# Mutating an antibody Fv against a Burkholderiales DUF2489 protein

The target was a DUF2489 domain-containing protein from Burkholderiales. The modelled binding site spanned several helices and their neighbouring loops, with a mix of acidic, basic and aromatic side chains.

Target sequence: MMNESESLMRSQLVSLAQAMLNGKLPFLEGAVQVLAIKSRLSGVADRDSDFDAFVAIQSETDHLPLEAQRPLWSPTALAELEPELRRAEEWAKSFAPSACWNLIARFNTSG

Starting Fv: VH: EVQLVQSGAEVKKPGSSVKVSCKASGGSYSAYIDSWVRQAPGQGLEWMGGIFSLNGKANYAQKFQGRVTITADESTSTAYMELSSLRSEDTAVYYCARKVNLPGQHFVSWGQGTLVTVSS VL: NFMLTQPHSVSESPGKTVTISCTRSSGSFRINYVYWYQQRPGSAPTTVIYRNTKRSSGVPDRFSGSIDSSSNSASLTISGLKTEDEADYYCQSEGENFDDVVFGGGTKLTVL

Predicted structure:
């Protein structure tokens, strides 16, 4: 049985996955947000293969600044990191879309 | 605590191929990189290539490109490395190693090694 | 592609401190992490340090890792040397493609 809070979390999760697939949300950003929602869902195993894709993204890229941290970095440092940020997104794109589609299929309610 | 157990030692003739297996047990994390590393007698560690579990994509060291094939069978939790066109300088111990990156935790686990001897 | 350069050998007496260096030819350890492995004779390697400075589970705190951005080098420091620390030590890092892996040539540590 699903309460309104759970239903909201599932809807938000599907929206995040859709935004990443549509190119409106970077995968590095989306991974953090997906995992924040995972911690608030009931019935998700600790080791879940679709969520683990986002764990991998977060773990491998935790040295790179996200949008919220970028003001703390000098423009020169950000420019030097830009090629790695681009490569990290390209690497994430090689596997995260499959996980996004699976999350949509698993958590999209009747419609 | 992933444990990696490799297939047994092999003796091969030049020109043939060898396929070494690496079976994982323990651990339940689905995102990992399985690498293959060899060590010739008295020499250092040499990376051959690796495979990422979530996309099934293998990358190879330039030296081995075209001779090595790395695959994985998720149903048996087993990775494989096949090296073709063997030469005497391919005599080495071949290791598999698994890298798992978890939030707040990292580890690299190594298999016990597989001796491959290439001799006529 | 890049290279990792280690001294061929180092030696030191029990109870003393040794540092093993690892110099990266291009790129930066600030971006691409270094890992350190110990290999005793006849045995598989084991991980000592991951992500520049973090000790693997079960590794004594007398093992420490560091980086120096000005010289683009990493160091493994072993204090309070014991005869059981006698082994080959390898640094390892990754390149710009996440899956591009390079080992240093290894350093034989002798404890005398």
């Amino acid at each position: 049985m699903m309460n309104e809070s759970e239903s909201l979390m599932r809807s938000q999760l599907v929206s995040l996955a859709q935004a990443m697939l549509n190119g409106k949300l970077p995968f590095l950003e989306g991974a953090v947000q997906v995992l924040a929602i995972k911690s608030r869902l009931s019935g998700v195993a600790d080791r879940d293969s679709d969520f683990d894709a986002f764990v991998a993204i977060q773990s491998e890229t935790d040295h790179l600044p996200l949008e919220a941290q970028r003001p703390l970095w000098s423009p020169t440092a950000l420019a030097e990191l830009e090629p790695e940020l681009r490569r990290a997104e390209e690497w994430a794109k090689s596997f995260a879309p499959s996980a996004c589609w699976n999350l949509i299929a698993r958590f999209n309610t009747s419609g | 605590e992933v444990q990696l157990v490799q297939s047994g030692a092999e003796v091969k003739k030049p020109g043939s191929s060898v396929k070494v297996s690496c079976k994982a047990s323990g651990g339940s994390y689905s995102a990992y990189i399985d690498s293959w590393v060899r060590q010739a007698p008295g020499q250092g560690l040499e990376w051959m290539g690796g495979i990422f579990s979530l996309n099934g994509k293998a990358n190879y060291a330039q030296k081995f490109q075209g001779r090595v094939t790395i695959t994985a069978d998720e149903s048996t939790s087993t990775a494989y490395m096949e090296l073709s066109s063997l030469r005497s300088e391919d005599t080495a111990v071949y290791y598999c190693a698994r890298k798992v990156n978890l939030p707040g935790q990292h580890f690299v686990s190594w298999g016990q090694g597989t001796l491959v001897t290439v001799s006529s | 592609n890049f290279m990792l350069t280690q001294p061929h050998s180092v030696s030191e007496s029990p109870g003393k401190t040794v540092t093993i260096s690892c110099t990266r030819s291009s790129g930066s350890f600030r971006i691409n992490y270094v890992y350190w492995y110990q290999q005793r004779p006849g045995s598989a390697p084991t991980t000592v340090i991951y992500r520049n400075t973090k000790r693997s589970s079960g590794v004594p705190d007398r093992f420490s890792g560091s980086i120096d951005s000005s010289s683009n080098s990493a160091s493994l420091t072993i204090s309070g040397l014991k005869t059981e620390d006698e082994a080959d030590y390898y640094c390892q890092s990754e390149g710009e493609n996440f899956d591009d892996v390079v080992f240093g040539g290894g350093t034989k540590l002798t404890v005398l």

HC and LC mark the antibody's heavy and light chains, and numbering runs sequentially along each chain rather than following an antibody scheme. All structures and binding effects here came from computation, not measurement.

## Variant 1: HC N to D at position 101, LC F to I at position 98

In the starting design, HC N101 in CDR-H3 lay against target E60 and hydrogen bonded to it, while LC F98 in CDR-L3 rested on target A88 and W91. With both mutated, predicted affinity fell.

The complex could not be modelled reliably, so the new contacts were unknown. Aspartate would replace a hydrogen bond donor with a negative charge beside target E60. That was a plausible cause, although the LC mutation may also have contributed.

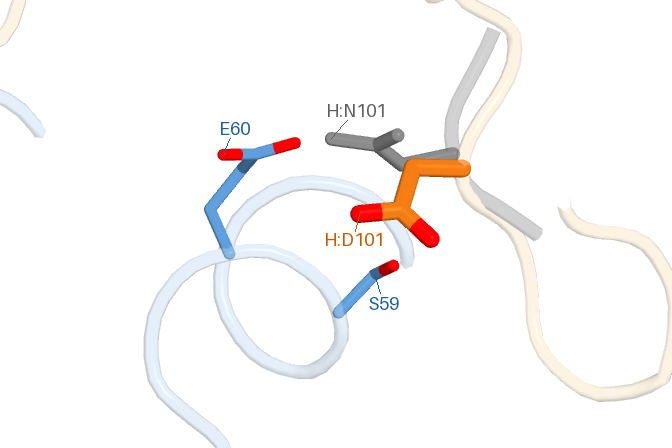
HC N to D at position 101 near target S59 and E60, with the old side chain gray, the new one orange and target residues blue. In every panel, a dashed line is a polar contact in that particular model; the discussion ignores those that don't recur across predictions.

## Variant 2: HC S to T at position 28, HC N to D at position 101

Here the same mutation of the E60 partner was paired with a change to HC S28, which touched target R47 from CDR-H1. Predicted binding was weaker than for the starting design.

Again no dependable binding geometry emerged. Repulsion from target E60 fitted both aspartate variants, but neither tested that mutation alone.

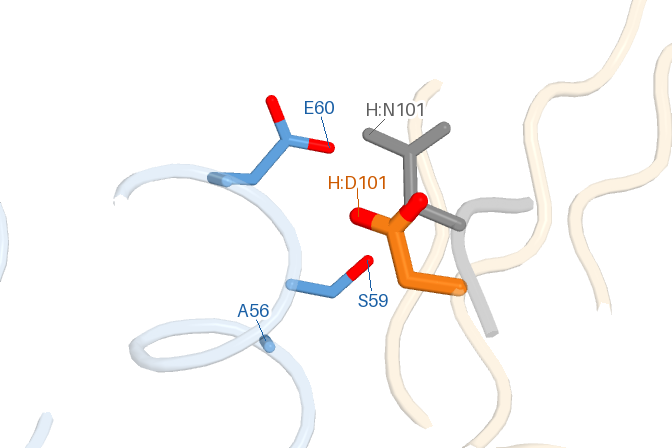
HC N to D at position 101, with target A56, S59 and E60.

## Variant 3: HC F to I at position 52, HC P to L at position 103

HC F52 in CDR-H2 sat against target W91 and F95, and HC P103 in CDR-H3 touched target V55. Replacing them made the modelled interaction far weaker than at the start.

The antibody's placement was uncertain. Isoleucine is hydrophobic but lacks a flat ring, so it probably fitted the aromatic patch poorly. Removing proline may also have loosened CDR-H3.

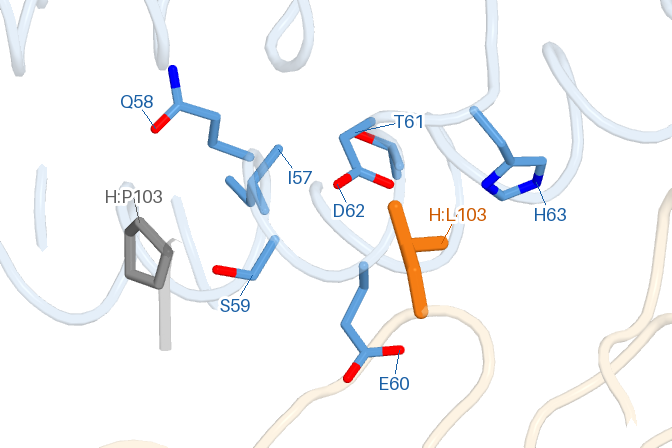
HC P to L at position 103, laid onto the earlier design's pose beside target I57 through H63.

## Variant 4: HC S to N at position 28, LC E to D at position 96

Both original residues leaned on target arginines: HC S28 on R47, and LC E96 in CDR-L3 on R87. Predicted affinity was essentially unchanged, and the starting design was kept.

HC N28 only grazed target R47. LC D96 made a backbone hydrogen bond to target R87 but brought its charge near target E84. Elsewhere, HC N55 settled against target S94, and HC Y29 lost its packing with target D52. These small gains and losses may have cancelled.

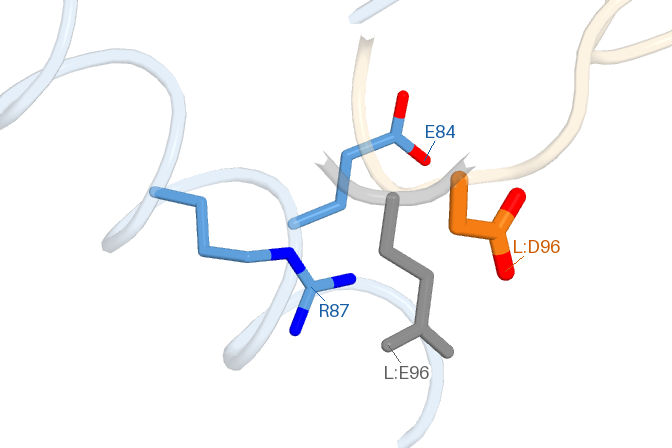
LC E to D at position 96, with target E84 and R87.

## Variant 5: HC F to M at position 52, HC N to I at position 55

These mutations were both in CDR-H2, where HC F52 met target W91 and F95 and HC N55 hydrogen bonded to target S94. Predicted affinity fell sharply from the starting level.

There was no trustworthy pose to inspect. Methionine gives up the aromatic ring and an isoleucine side chain cannot hydrogen bond, so either loss could have mattered.

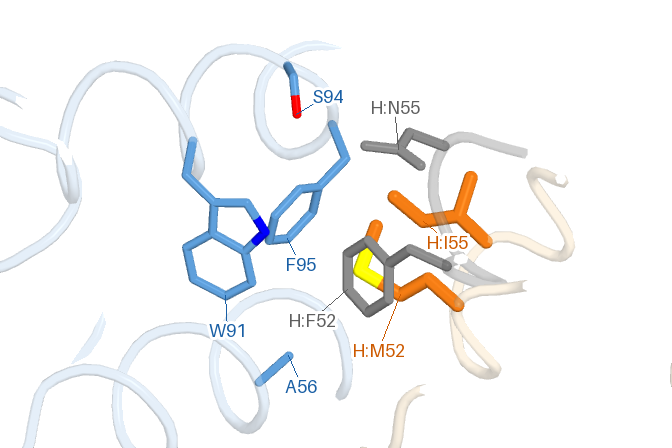
HC F to M at position 52 and N to I at position 55, with target A56, W91, S94 and F95.

## Variant 6: HC N to Y at position 55, LC I to H at position 31

HC N55 supplied the hydrogen bond to target S94, and LC I31 in CDR-L1 lay against target L81 and E84. The variant had weaker predicted binding than the starting design.

Its contacts could not be assigned with confidence. Tyrosine may have been too long to replace asparagine, or histidine too polar beside target L81.

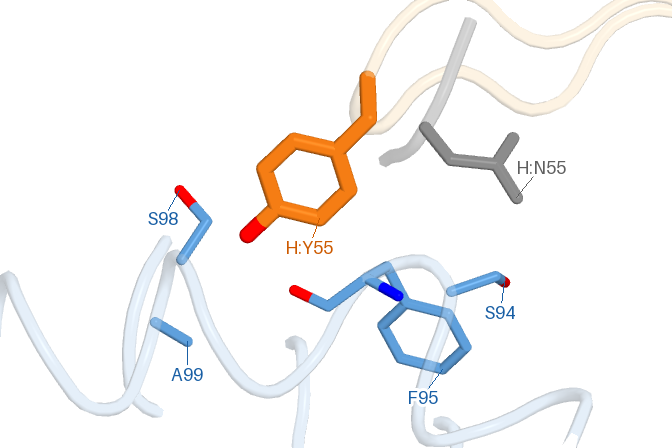
HC N to Y at position 55, laid onto the earlier design's pose near target S94, F95, S98 and A99.

## Variant 7: HC P to L at position 103, LC S to P at position 56

HC P103 touched target V55, whereas LC S56 in CDR-L2 had no lasting contact with the target. Relative to the start, the modelled interaction got weaker.

The binding mode was unresolved. Proline restricts the backbone, so removing one and adding another could have disturbed either loop.

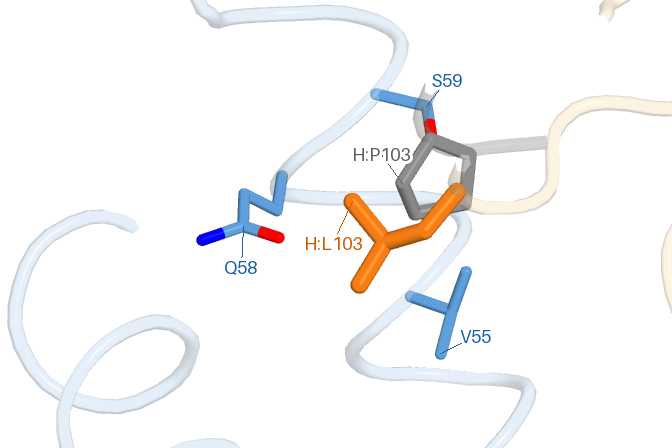
HC P to L at position 103, with target V55, Q58 and S59.

## Variant 8: HC S to T at position 28

This time HC S28, the neighbour of target R47, was mutated alone. Predicted affinity fell, leaving the starting Fv as the best design so far.

With no reliable structure, contacts could not explain why an extra methyl group hurt when asparagine had seemed tolerated. The result also meant that variant 2 could not be blamed on its aspartate alone.

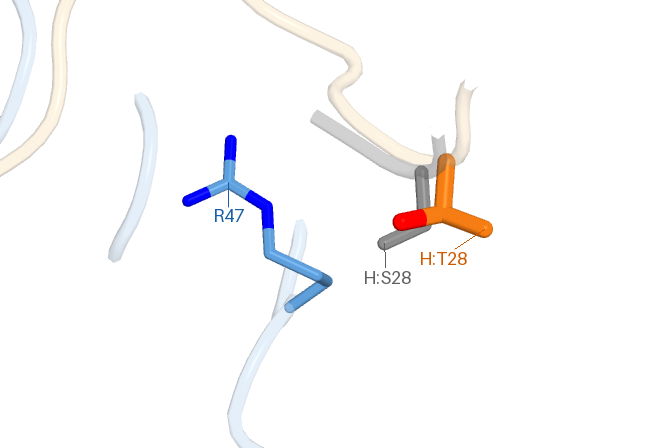
HC S to T at position 28, with target R47.

## Variant 9: LC E to Y at position 94, LC F to M at position 98

In CDR-L3, LC E94 held a negative charge close to target E60, and LC F98 contacted target A88 and W91. Predicted binding was stronger, and both mutations were carried forward in the new best design so far.

LC Y94 made no persistent target contact, LC M98 merely brushed target E60, and LC E96 lost its packing against target R87. With so little new contact, relief of repulsion at target E60 was the likeliest explanation, though the two mutations were not separated.

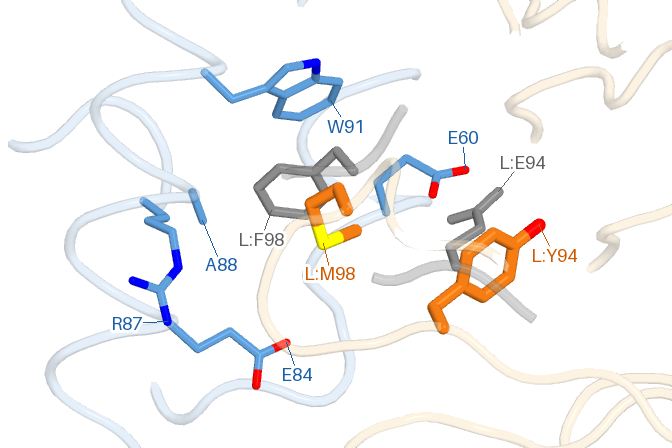
LC E to Y at position 94 and F to M at position 98, with target E60, E84, R87, A88 and W91.

## Variant 10: LC I to L at position 31

In variant 9, LC I31 touched target L81 and made a backbone hydrogen bond to target H63. With leucine there, the modelled interaction got weaker.

LC L31 held neither contact steadily. The two side chains are isomers, which suggested that the position of the branch mattered for seating this loop.

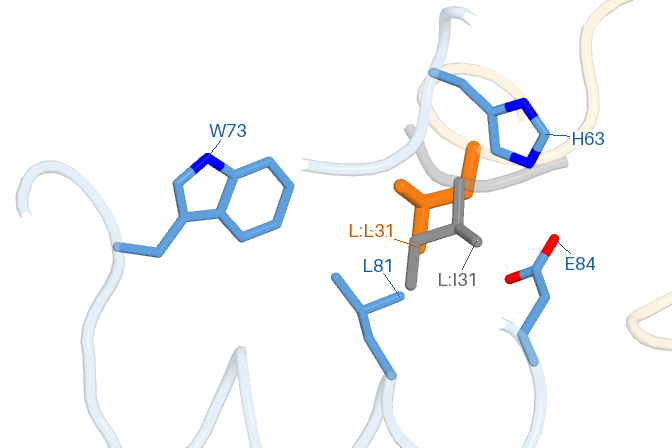
LC I to L at position 31, with target H63, W73, L81 and E84.

## Variant 11: HC P to E at position 103, HC H to E at position 106

Within CDR-H3, HC P103 rested on target V55, while HC H106 lay against target S59 and hydrogen bonded to its side chain and backbone. Predicted affinity rose over variant 9, and both glutamates joined the best design so far.

HC E103 kept the contact with target V55 and formed a salt bridge with target K38, while HC E106 had no stable partner. LC I31 gained packing with target W73, LC Y33 did so with target D62, and LC R51 gained a hydrogen bond to the backbone of target S59.

The salt bridge, which leucine at HC 103 could not have offered, probably helped. Neither glutamate was tested alone, however.

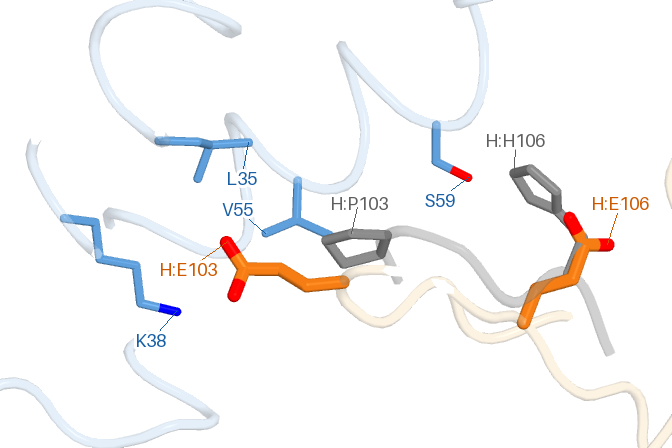
HC P to E at position 103 and H to E at position 106, with the old binder laid onto the new pose near target L35, K38, V55 and S59.

## Variant 12: HC N to L at position 55

HC N55 now both touched target S94 and hydrogen bonded to it. Leucine made predicted binding far weaker than in variant 11.

No convincing complex was obtained. Because leucine is about the size of asparagine, loss of the polar amide was the likely cause, consistent with the isoleucine and tyrosine variants.

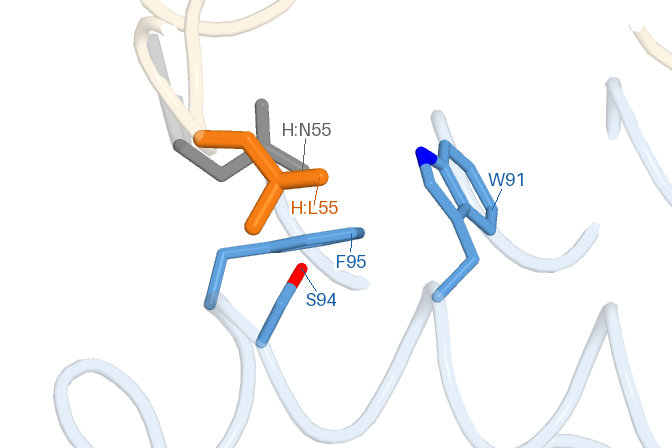
HC N to L at position 55, laid onto the earlier design's pose near target W91, S94 and F95.

## Variant 13: LC Y to R at position 33

LC Y33 in CDR-L1 hydrogen bonded to target D62 and lay against D62 and H63. Compared with variant 11, predicted affinity rose sharply, making this the best design so far.

LC R33 stayed against target H63 and formed a salt bridge with target E60. HC A31 also gained contact with target D52, while LC I31 lost target W73. A long, positively charged side chain apparently suited this acidic stretch better than a neutral ring.

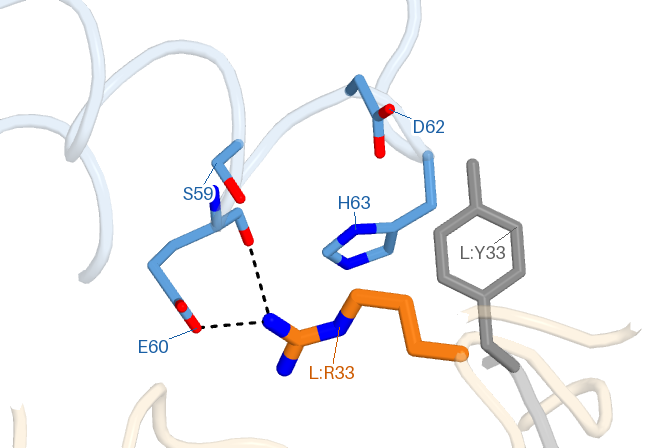
LC Y to R at position 33, with target S59, E60, D62 and H63.

## Variant 14: HC N to L at position 55

The leucine mutation was repeated on variant 13, where HC N55 still contacted and hydrogen bonded to target S94. The modelled interaction got weaker.

HC L55 remained against target S94 but lacked the hydrogen bond, supporting a role for the amide. The drop was smaller than in variant 12, perhaps because LC R33 helped hold the complex together.

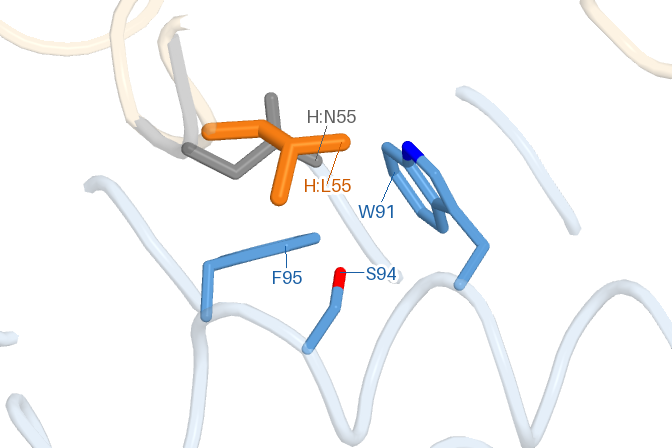
HC N to L at position 55, with target W91, S94 and F95.

## Variant 15: LC R to Y at position 51, LC E to R at position 96

LC R51 in CDR-L2 formed a salt bridge with target D62 and hydrogen bonded to the side chain and backbone of target S59. LC E96 held target R87 through a salt bridge and a backbone hydrogen bond. Predicted binding was weaker than in variant 13.

LC Y51 scarcely reached target S59, LC R96 kept only the backbone bond, and LC R33 lost its packing with target H63. Each mutation removed a complementary charge pair, so both may have contributed.

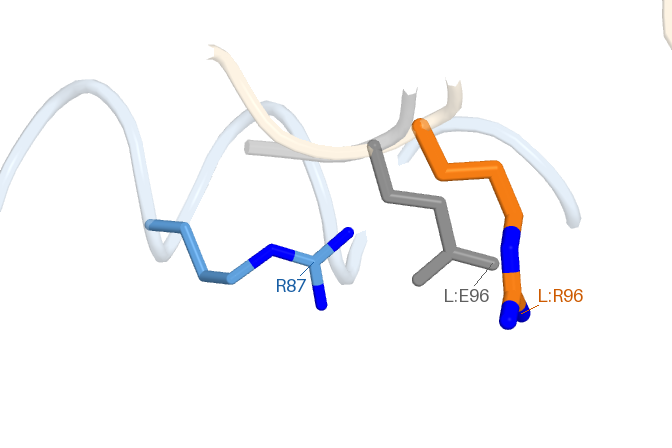
LC E to R at position 96, with target R87.

## The final design and what the predictions favored

Variant 13 was the best overall, with far stronger predicted binding than the start. It carried HC P to E at position 103 and H to E at position 106, plus LC Y to R at position 33, E to Y at position 94 and F to M at position 98.

Final Fv: VH: EVQLVQSGAEVKKPGSSVKVSCKASGGSYSAYIDSWVRQAPGQGLEWMGGIFSLNGKANYAQKFQGRVTITADESTSTAYMELSSLRSEDTAVYYCARKVNLEGQEFVSWGQGTLVTVSS VL: NFMLTQPHSVSESPGKTVTISCTRSSGSFRINRVYWYQQRPGSAPTTVIYRNTKRSSGVPDRFSGSIDSSSNSASLTISGLKTEDEADYYCQSYGENMDDVVFGGGTKLTVL

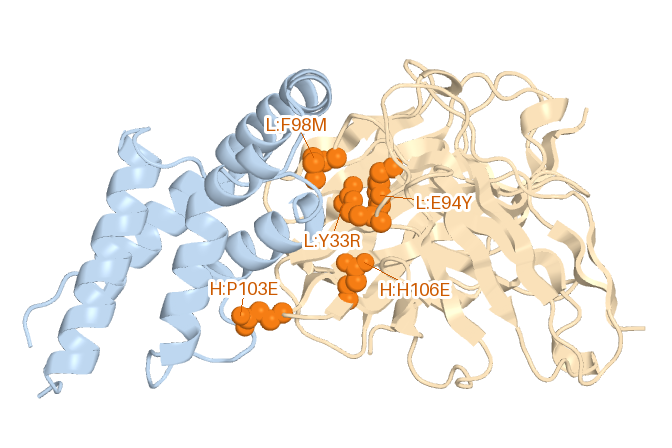
The whole final complex, with the target pale blue, the binder pale orange and side chains that differ from the start as orange spheres.

The predictions favored positive charges and hydrogen bond donors facing target S59, E60 and D62. HC K99, HC N101, LC R33 and LC R51 filled that role, with the clearest evidence for LC R33. Acidic residues fitted opposite the target's basic ones, with HC E103 at target K38 and LC E96 at target R87.

Acids near target E60, as at HC 101 or LC 94, looked best avoided, though that evidence came from paired mutations. The rule was not absolute, since HC E106 sat near target E60 in the final model while hydrogen bonding to target S59.

Around target W91 and F95, the favored arrangement was an aromatic ring at HC 52, supported by the untested HC L54, with asparagine at HC 55 bonding to target S94. Even modest swaps could be costly: leucine at HC 55, threonine at HC 28 and leucine at LC 31 each lowered predicted affinity on its own.